Interviewer: The target is large ribosomal subunit protein bL25 from Planctomycetota: MAAKEILLKAETRNEVGTKCAAKLRSQKKIPAIVYGHKQQPTAIAIDQHAFAEGLHHGHRLFDVDIDGKTEKLLIKSVQHDYLGSTIIHADFLRVDLSEKVKVEVPVNYKGVPAGKQEGGILESHLDKLEVECAVVEIPATIDVSVKAMKVGESIFAKDVVLPAGVKLLTNPETLLIACFVPTAAPAEEAAETGEEPTSPEVITERKPKEGEEESEDKK

The starting minibinder is: SYEPYRTFMLIMMDEMDIYMDELEEAGDKLSPEQRERMFQNFMDRMRDIMREFREYMEEEEQQ

Computed backbone of the complex, before any changes:
């Protein structure tokens, strides 16, 4: 899990509030603010594409080169445009690598459950765990093996093996995943990546009717 | 010194510029609900910035 592939180039912004943010976004850069527990907040500009790629891969800790000096910054928040598609602003926290933070780490369920032979399927009830650990020890994911799960068995947060130095903050009695035999297909709750916005057609390869495409013909 | 206050003000002005640019870019394409949501998001960001500034000033005074 080398963070070296996610190095963001950034530059300090000394001029703000004079349409500079709009200019940055037209140059495919994102205005961002860096907070530090011992330093003044700083306004920076980062590359939109590189940041979006890092976010897509699930990175929350970035090596950011600010005017030639690299700092490790943790994502605090990300803001999207009114369409929900383009990142328009980001907030970062300066962190010491030995500092403990409370973060949510995705759970990766691995394997095929033993109950699959009997028609068992897995239903995940929680796909991330809140943990406390040093910034350098934040795992990208927490792997949970489901190979031994039989129909009727469940894995709770307390059953998860966490890497050294990682403390579970989620209620240990919280159900993570269960193996059961459906009598009907269970309603799949949408992933965090979003319900398709109630589009009656769940197919997005169809042209949207909002006229985003210039359909030359009116039907 | 007053430098932190100036920095805080500049950052808040930047957030206002971002909000205004988004409103202008969207124009009349927003529903009233979307416009209200944008305003609430802006207010939340301003609140976060003010909290971060207050925390920074409190740490500085404890030196």
């Amino acid at each position: 899990m080398a963070a070296k592939e996610i190095l963001l180039k950034a530059e300090t912004r000394n001029e703000v509030g004079t349409k500079c943010a709009a200019k940055l976004r037209s140059q495919k850069k994102i205005p961002a603010i860096v907070y530090g527990h011992k330093q003044q907040p700083t306004a920076i500009a980062i590359d939109q594409h590189a940041f979006a790629e890092g976010l897509h891969h699930g990175h929350r800790l970035f090596d950011v080169d600010i005017d030639g000096k690299t700092e490790k910054l943790l994502i605090k928040s990300v803001q999207h445009d009114y369409l929900g598609s383009t990142i328009i602003h980001a907030d970062f926290l300066r962190v010491d690598l030995s500092e403990k933070v409370k973060v949510e780490v995705p759970v990766n369920y691995k394997g095929v459950p033993a109950g699959k032979q009997e028609g068992g399927i897995l239903e995940s009830h929680l796909d991330k765990l809140e943990v406390e650990c040093a910034v350098v020890e934040i795992p990208a994911t927490i792997d949970v093996s489901v190979k031994a799960m039989k129909v009727g068995e469940s894995i709770f947060a307390k059953d998860v093996v966490l890497p050294a130095g990682v403390k579970l903050l989620t209620n240990p009695e919280t159900l993570l995943i269960a193996c059961f035999v459906p009598t009907a297909a269970p309603a799949e709750e949408a992933a965090e990546t979003g319900e398709e916005p109630t589009s009656p057609e769940v197919i997005t390869e169809r042209k949207p009717k909002e006229g985003e495409e210039e359909s030359e013909d009116k039907k | 010194s007053y430098e932190p206050y100036r920095t805080f003000m500049l950052i808040m002005m930047d957030e206002m510029d971002i909000y205004m640019d988004e409103l202008e870019e969207a124009g009349d394409k927003l529903s009233p609900e979307q416009r209200e949501r944008m305003f609430q998001n802006f207010m939340d960001r301003m609140r976060d910035i003010m909290r971060e500034f207050r925390e920074y000033m409190e740490e500085e005074e404890q030196q």

Designer: All structures and outcomes here are computed predictions, with no binding measurements behind them.

Interviewer: Does the binder replacement E15Y, in helix 1, sacrifice binding strength?

Designer: The starting binder has no reliable placement, so E15 has no contacts to assign. No, predicted strength improves greatly, and we keep this mutant. Y15 rests against target I33, H89 and D91, hydrogen bonding to D91. An uncharged ring probably suits that spot better than an acid beside another acid.

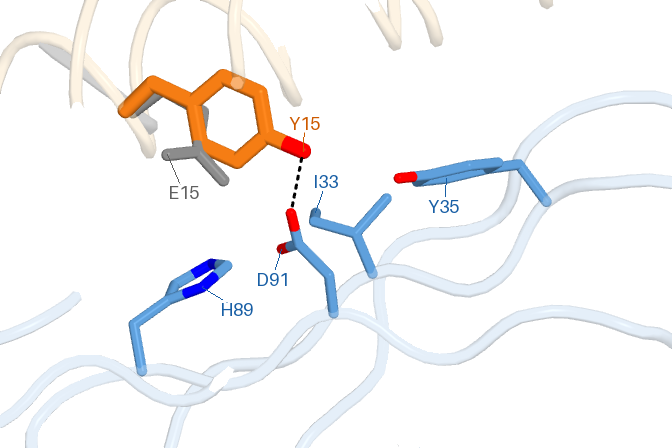
E15Y, with the old side chain gray and overlaid on the new pose, the new one orange, and target I33, Y35, H89 and D91 blue. In every panel, a dashed line is a polar contact in that particular model; the text goes by what most predictions agree on, which may be fewer bonds.

Interviewer: Suppose someone swaps in E22Q. Is that an upgrade?

Designer: Binder E22 touches target D81 and I88 and hydrogen bonds to the Y82 backbone. No, the prediction is more of a wash, so E22 stays. Glutamine makes the same contacts, suggesting they need no charge.

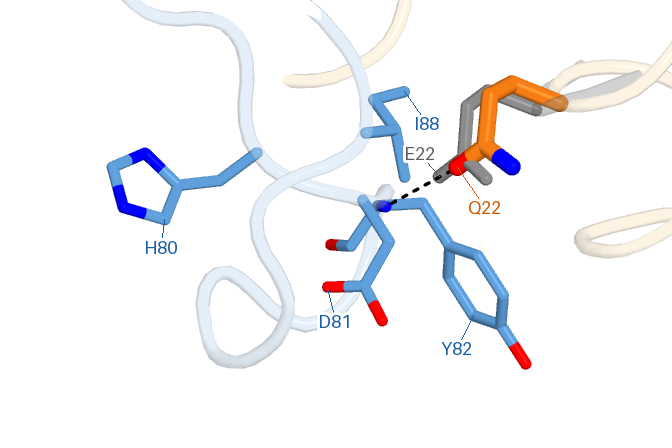
E22Q beside target D81, Y82 and I88.

Interviewer: Is R6L harmful or helpful?

Designer: Binder R6, early in helix 1, only grazes target N14 and V16. Harmful, the prediction says. Leucine finds no lasting partner, and the binder shifts, losing contacts with target Y82. The local contacts don't explain why.

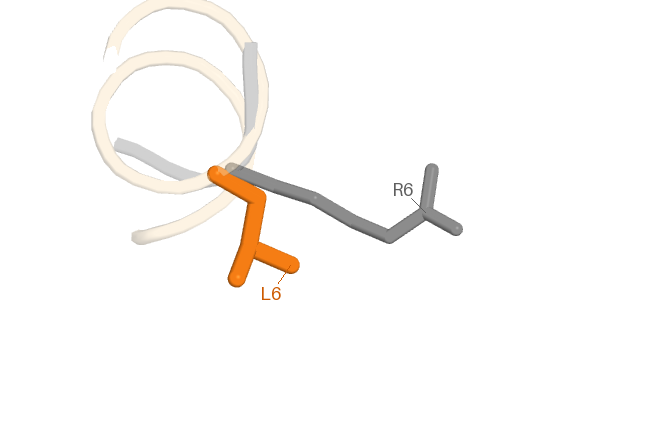
R6L, with the old binder overlaid on the new pose and no target residue close enough to draw.

Interviewer: Do Y15L and E33D together sacrifice strength?

Designer: Y15 touches target I33, H89 and D91, while binder E33, in helix 2, meets target H125 near the acidic E123. No, predicted strength is roughly preserved, and neither is adopted. D33 loses H125. L15 retains I33 and H89 but loses D91, so hydrophobic bulk may matter more here than the hydrogen bond.

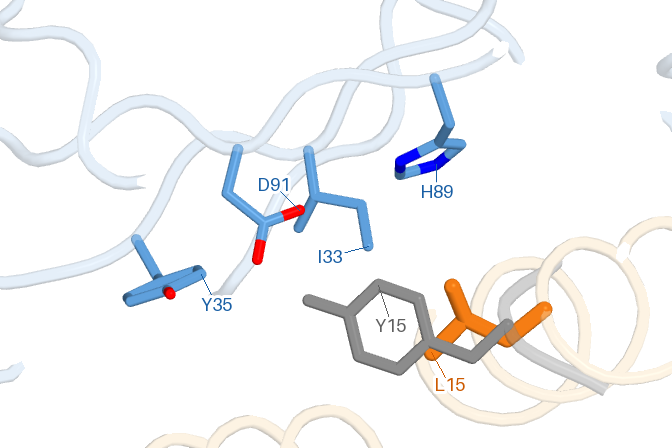
Y15L beside target I33, Y35, H89 and D91.

Interviewer: Would R45K be an upgrade?

Designer: Binder R45, in helix 2, lies against target Q79, hydrogen bonds to H89 and forms a salt bridge with D91. No, a large predicted downgrade. Lysine retains Q79 and D91 and bonds to target S77, but loses H89. Charge alone seems insufficient: arginine's broad, flat tip can engage several partners at once.

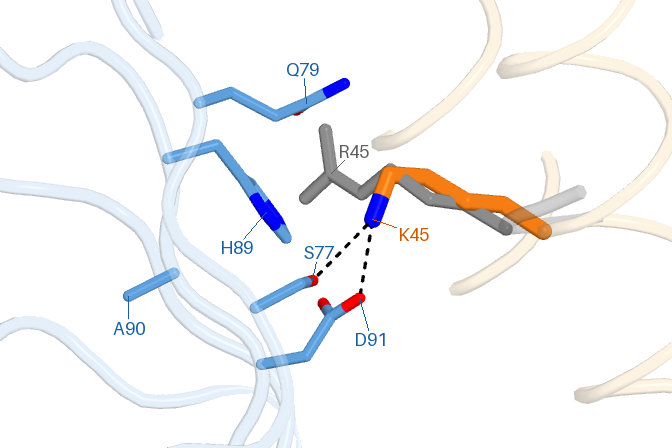
R45K among target S77, Q79, H89 and D91.

Interviewer: Is D14E with D21E harmful or helpful?

Designer: In helix 1, D14 forms a salt bridge with target R13 and a hydrogen bond with H89, while D21 skims target R25. Helpful, by prediction, and this becomes the best design so far. The pose shifts, and E14 keeps both partners while reaching target V16 and the G17 backbone. Binder D17 now bonds to target T18. Since E21 makes little contact, E14's extra reach is the likelier cause, though the replacements come together.

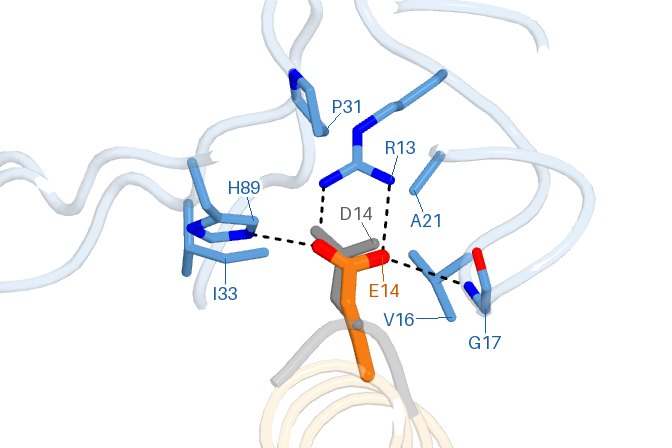
D14E near target R13, V16, G17 and H89.

Interviewer: Does E14D with Y15E sacrifice strength?

Designer: E14 engages target R13, V16, G17 and H89, and Y15 now touches H89 and D91. Yes, much predicted strength is sacrificed. D14 holds only R13, and E15 bonds to H89 but brings negative charge near D91. Shorter reach and repulsion may both contribute.

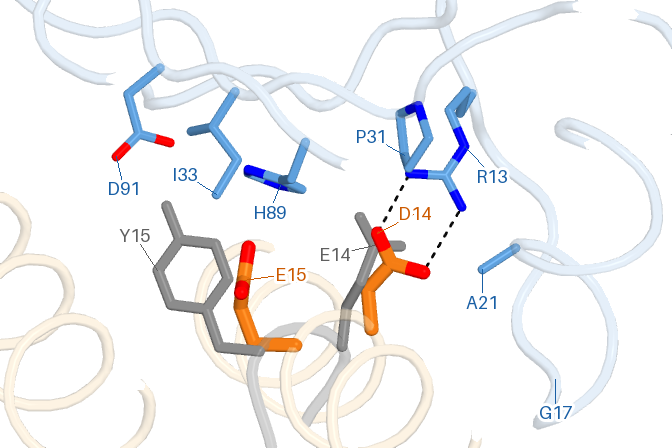
E14D and Y15E with target R13, I33, H89 and D91.

Interviewer: Suppose E14S goes in alone. An upgrade?

Designer: Binder E14 spans from the target's R13 loop to H89 on a strand. No, a steep downgrade in the prediction. The binder shifts, and serine manages only a hydrogen bond to R13, probably lacking both the length and the charge for this site.

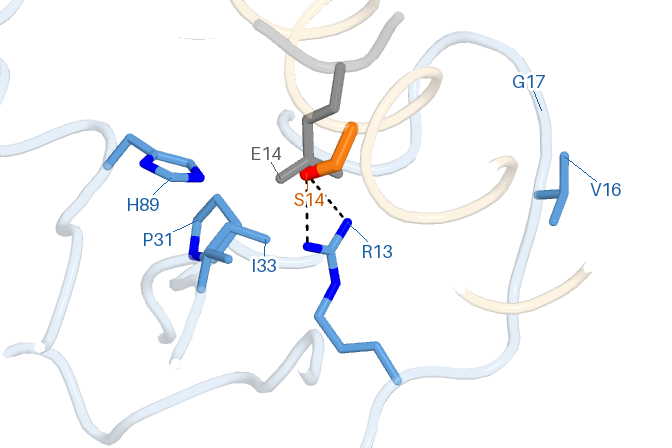
E14S near target R13, V16, G17 and H89.

Interviewer: Is E14K harmful or helpful?

Designer: E14 pairs its negative charge with target R13. Very harmful, according to the prediction, which no longer settles on a binding position. Lysine plausibly turns that attraction into repulsion.

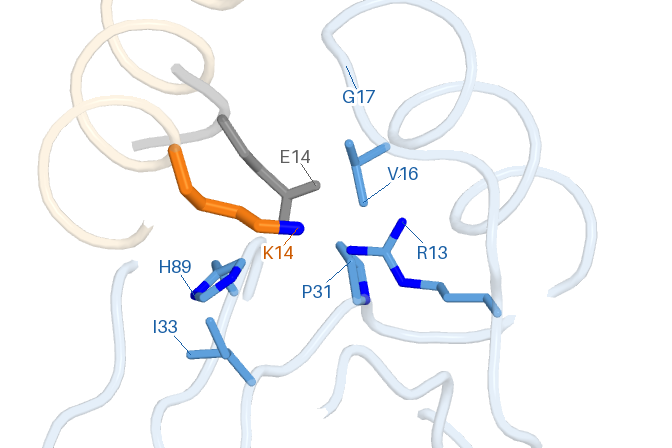
E14K with target R13, V16, G17 and H89.

Interviewer: Does Y15A sacrifice strength?

Designer: The tyrosine leans on target H89 and bonds to D91. Yes, predicted strength falls. Alanine makes no consistent contact. Given that leucine is tolerated in an earlier mutant, this position seems to need enough bulk to reach the surface.

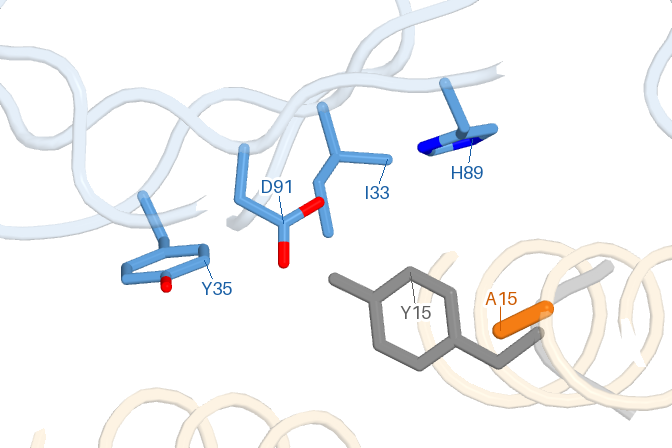
Y15A beside target I33, Y35, H89 and D91.

Interviewer: Would swapping in E25K be an upgrade?

Designer: Binder E25, late in helix 1, lies against target Y82. Yes, a predicted upgrade, and it joins the best design so far. K25 still touches Y82, while binder Y15, I49 and Y56 regain target I33, P41 and K38, respectively. Lysine may suit the aromatic ring or ease repulsion in this acidic helix, but its own contacts don't settle the reason.

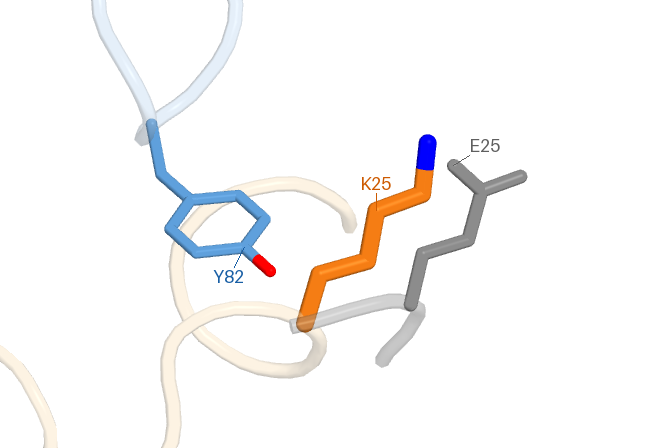
E25K next to target Y82.

Interviewer: Is I11M with E55D harmful or helpful?

Designer: I11, in helix 1, sits on target I33 and P41, and E55, in helix 2, brushes target K38. Neither, apparently: predicted binding is similar, so both are left out. M11 additionally reaches target T42 and A43, while D55 stays marginal. Touching more residues need not improve a design.

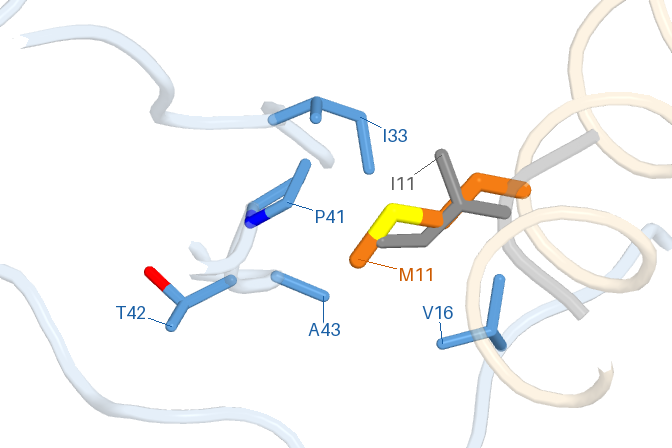
I11M among target I33, P41, T42 and A43.

Interviewer: Do R45N and I49W sacrifice strength?

Designer: R45 engages target Q79, H89 and D91, and I49, a helical turn away, covers target Y35 and P41. Yes, predicted strength drops sharply. N45 bonds only to target S77, whereas W49 keeps both partners. Losing arginine's network is a likely cause, though tryptophan's bulk could contribute.

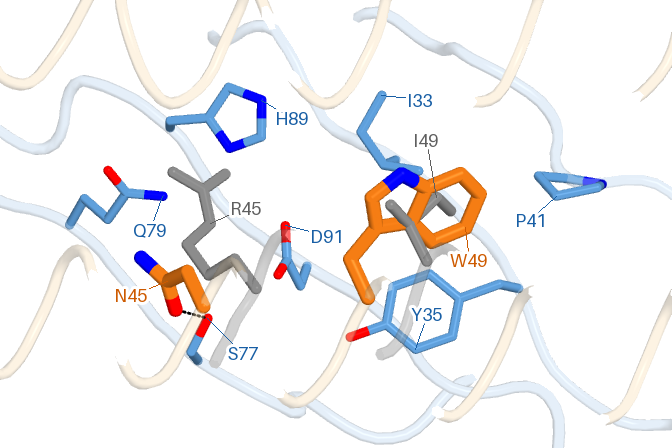
R45N and I49W with target Y35, P41, S77, Q79, H89 and D91.

Interviewer: Suppose someone swaps in Y2Q. Is that an upgrade?

Designer: Binder Y2 sits in a loop with no persistent target contact. No, a predicted wash, and Y2 stays. Glutamine finds no partner either, presumably because this position lies outside the interface.

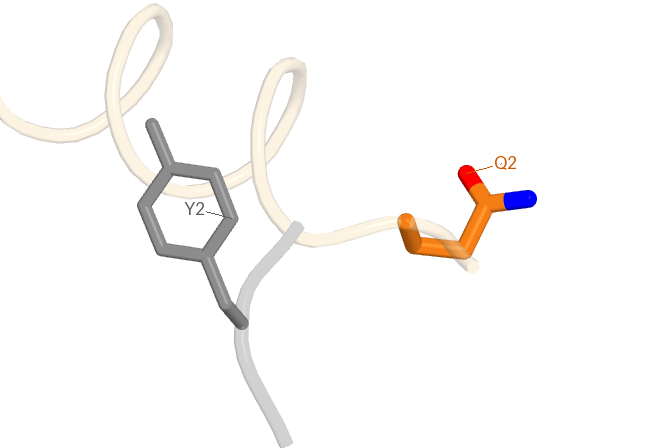
Y2Q, with the old binder overlaid on the new pose and no target residue within drawing range.

Interviewer: Is E14D with D17E harmful or helpful?

Designer: E14 reaches target R13, V16, G17 and H89, and binder D17 bonds to target T18. Very harmful, as predicted. E17 still meets T18, bonding to its backbone, but D14 retains only the R13 salt bridge. That again suggests length matters at position 14, without isolating it.

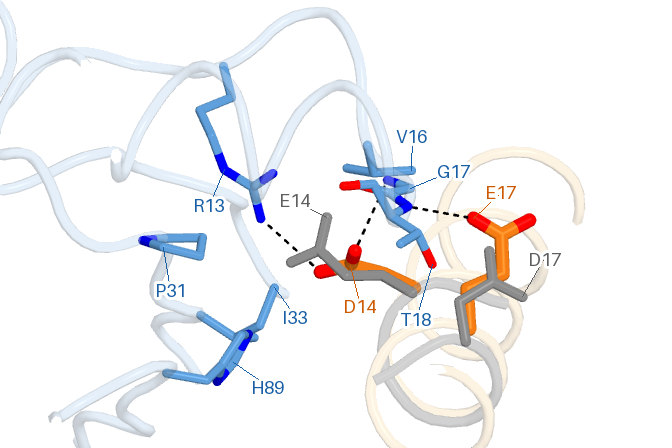
E14D and D17E near target R13, V16, G17, T18 and H89.

Interviewer: With binder K25 in place, does E14K sacrifice strength?

Designer: E14 still has its salt bridge to target R13 and its bonds to G17 and H89. Yes, the predicted loss is large. Again no dependable pose emerges, probably because lysine can neither pair with arginine nor accept hydrogen bonds.

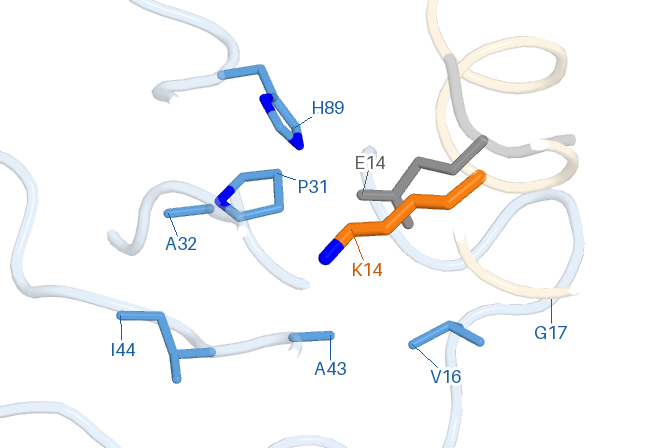
E14K with target V16, G17, P31 and H89.

Interviewer: Would I11V with A26Y be an upgrade?

Designer: I11 contacts target I33 and P41, and A26, at the far end of helix 1, touches target Y82. No, a predicted downgrade. Both new residues keep those partners, but binder Y15, D17 and E22 lose contacts with target I33, T18 and D81, respectively. The changed sizes may seat the helix less well, though neither replacement can be singled out.

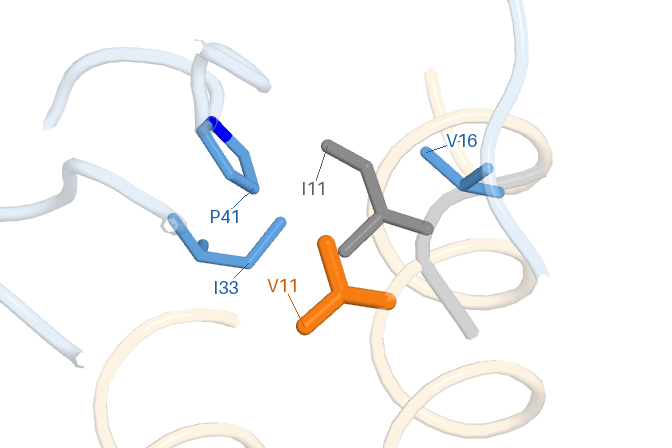
I11V beside target V16, I33 and P41.

Interviewer: Is E33D with R45L harmful or helpful?

Designer: Binder E33 now has no regular partner, while R45 holds target Q79, H89 and D91. Very harmful, the prediction indicates. D33 stays unengaged and L45 keeps only Q79. Leucine can form neither the hydrogen bond nor the salt bridge, making it the likelier cause.

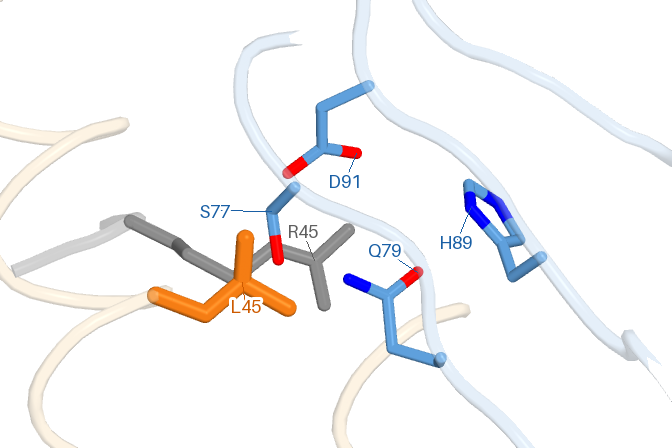
R45L among target S77, Q79, H89 and D91.

Interviewer: Which design comes out best overall?

Designer: The one carrying D14E, E15Y, D21E and E25K, predicted to bind far better than the start, with a confidently modelled interface: SYEPYRTFMLIMMEYMDIYMEELEKAGDKLSPEQRERMFQNFMDRMRDIMREFREYMEEEEQQ

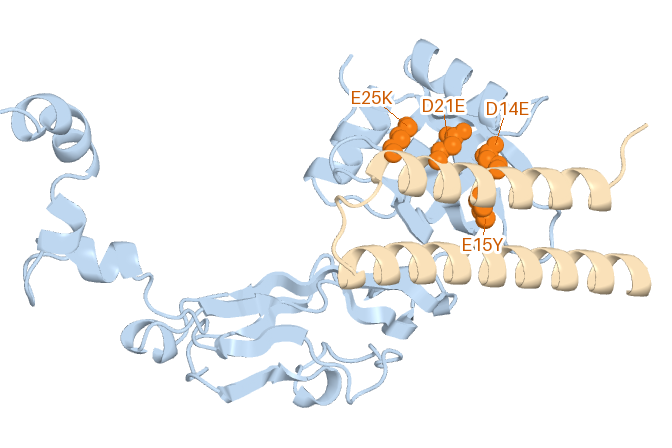
The final complex, with the target pale blue, the binder pale orange, and side chains that differ from the start as orange spheres.

Interviewer: What does this target want from a binder?

Designer: The predictions favor binder positions 14, 15 and 45 converging on target H89. At 14 they favor glutamate, which pairs with target R13 while reaching V16 and G17. At 15 they favor a bulky, uncharged side chain against target I33 and H89, either tyrosine or apparently leucine. At 45 they favor arginine, linking target Q79, H89 and D91.

Around that center, the favored design sets hydrophobic I11 and I49 against the target's I33, Y35 and P41 patch, and lysine does better than glutamate at 25, beside target Y82. The predictions argue against a short or positive residue at binder position 14, a tiny or acidic one at 15, leucine at 6, and giving up arginine at 45, even for lysine.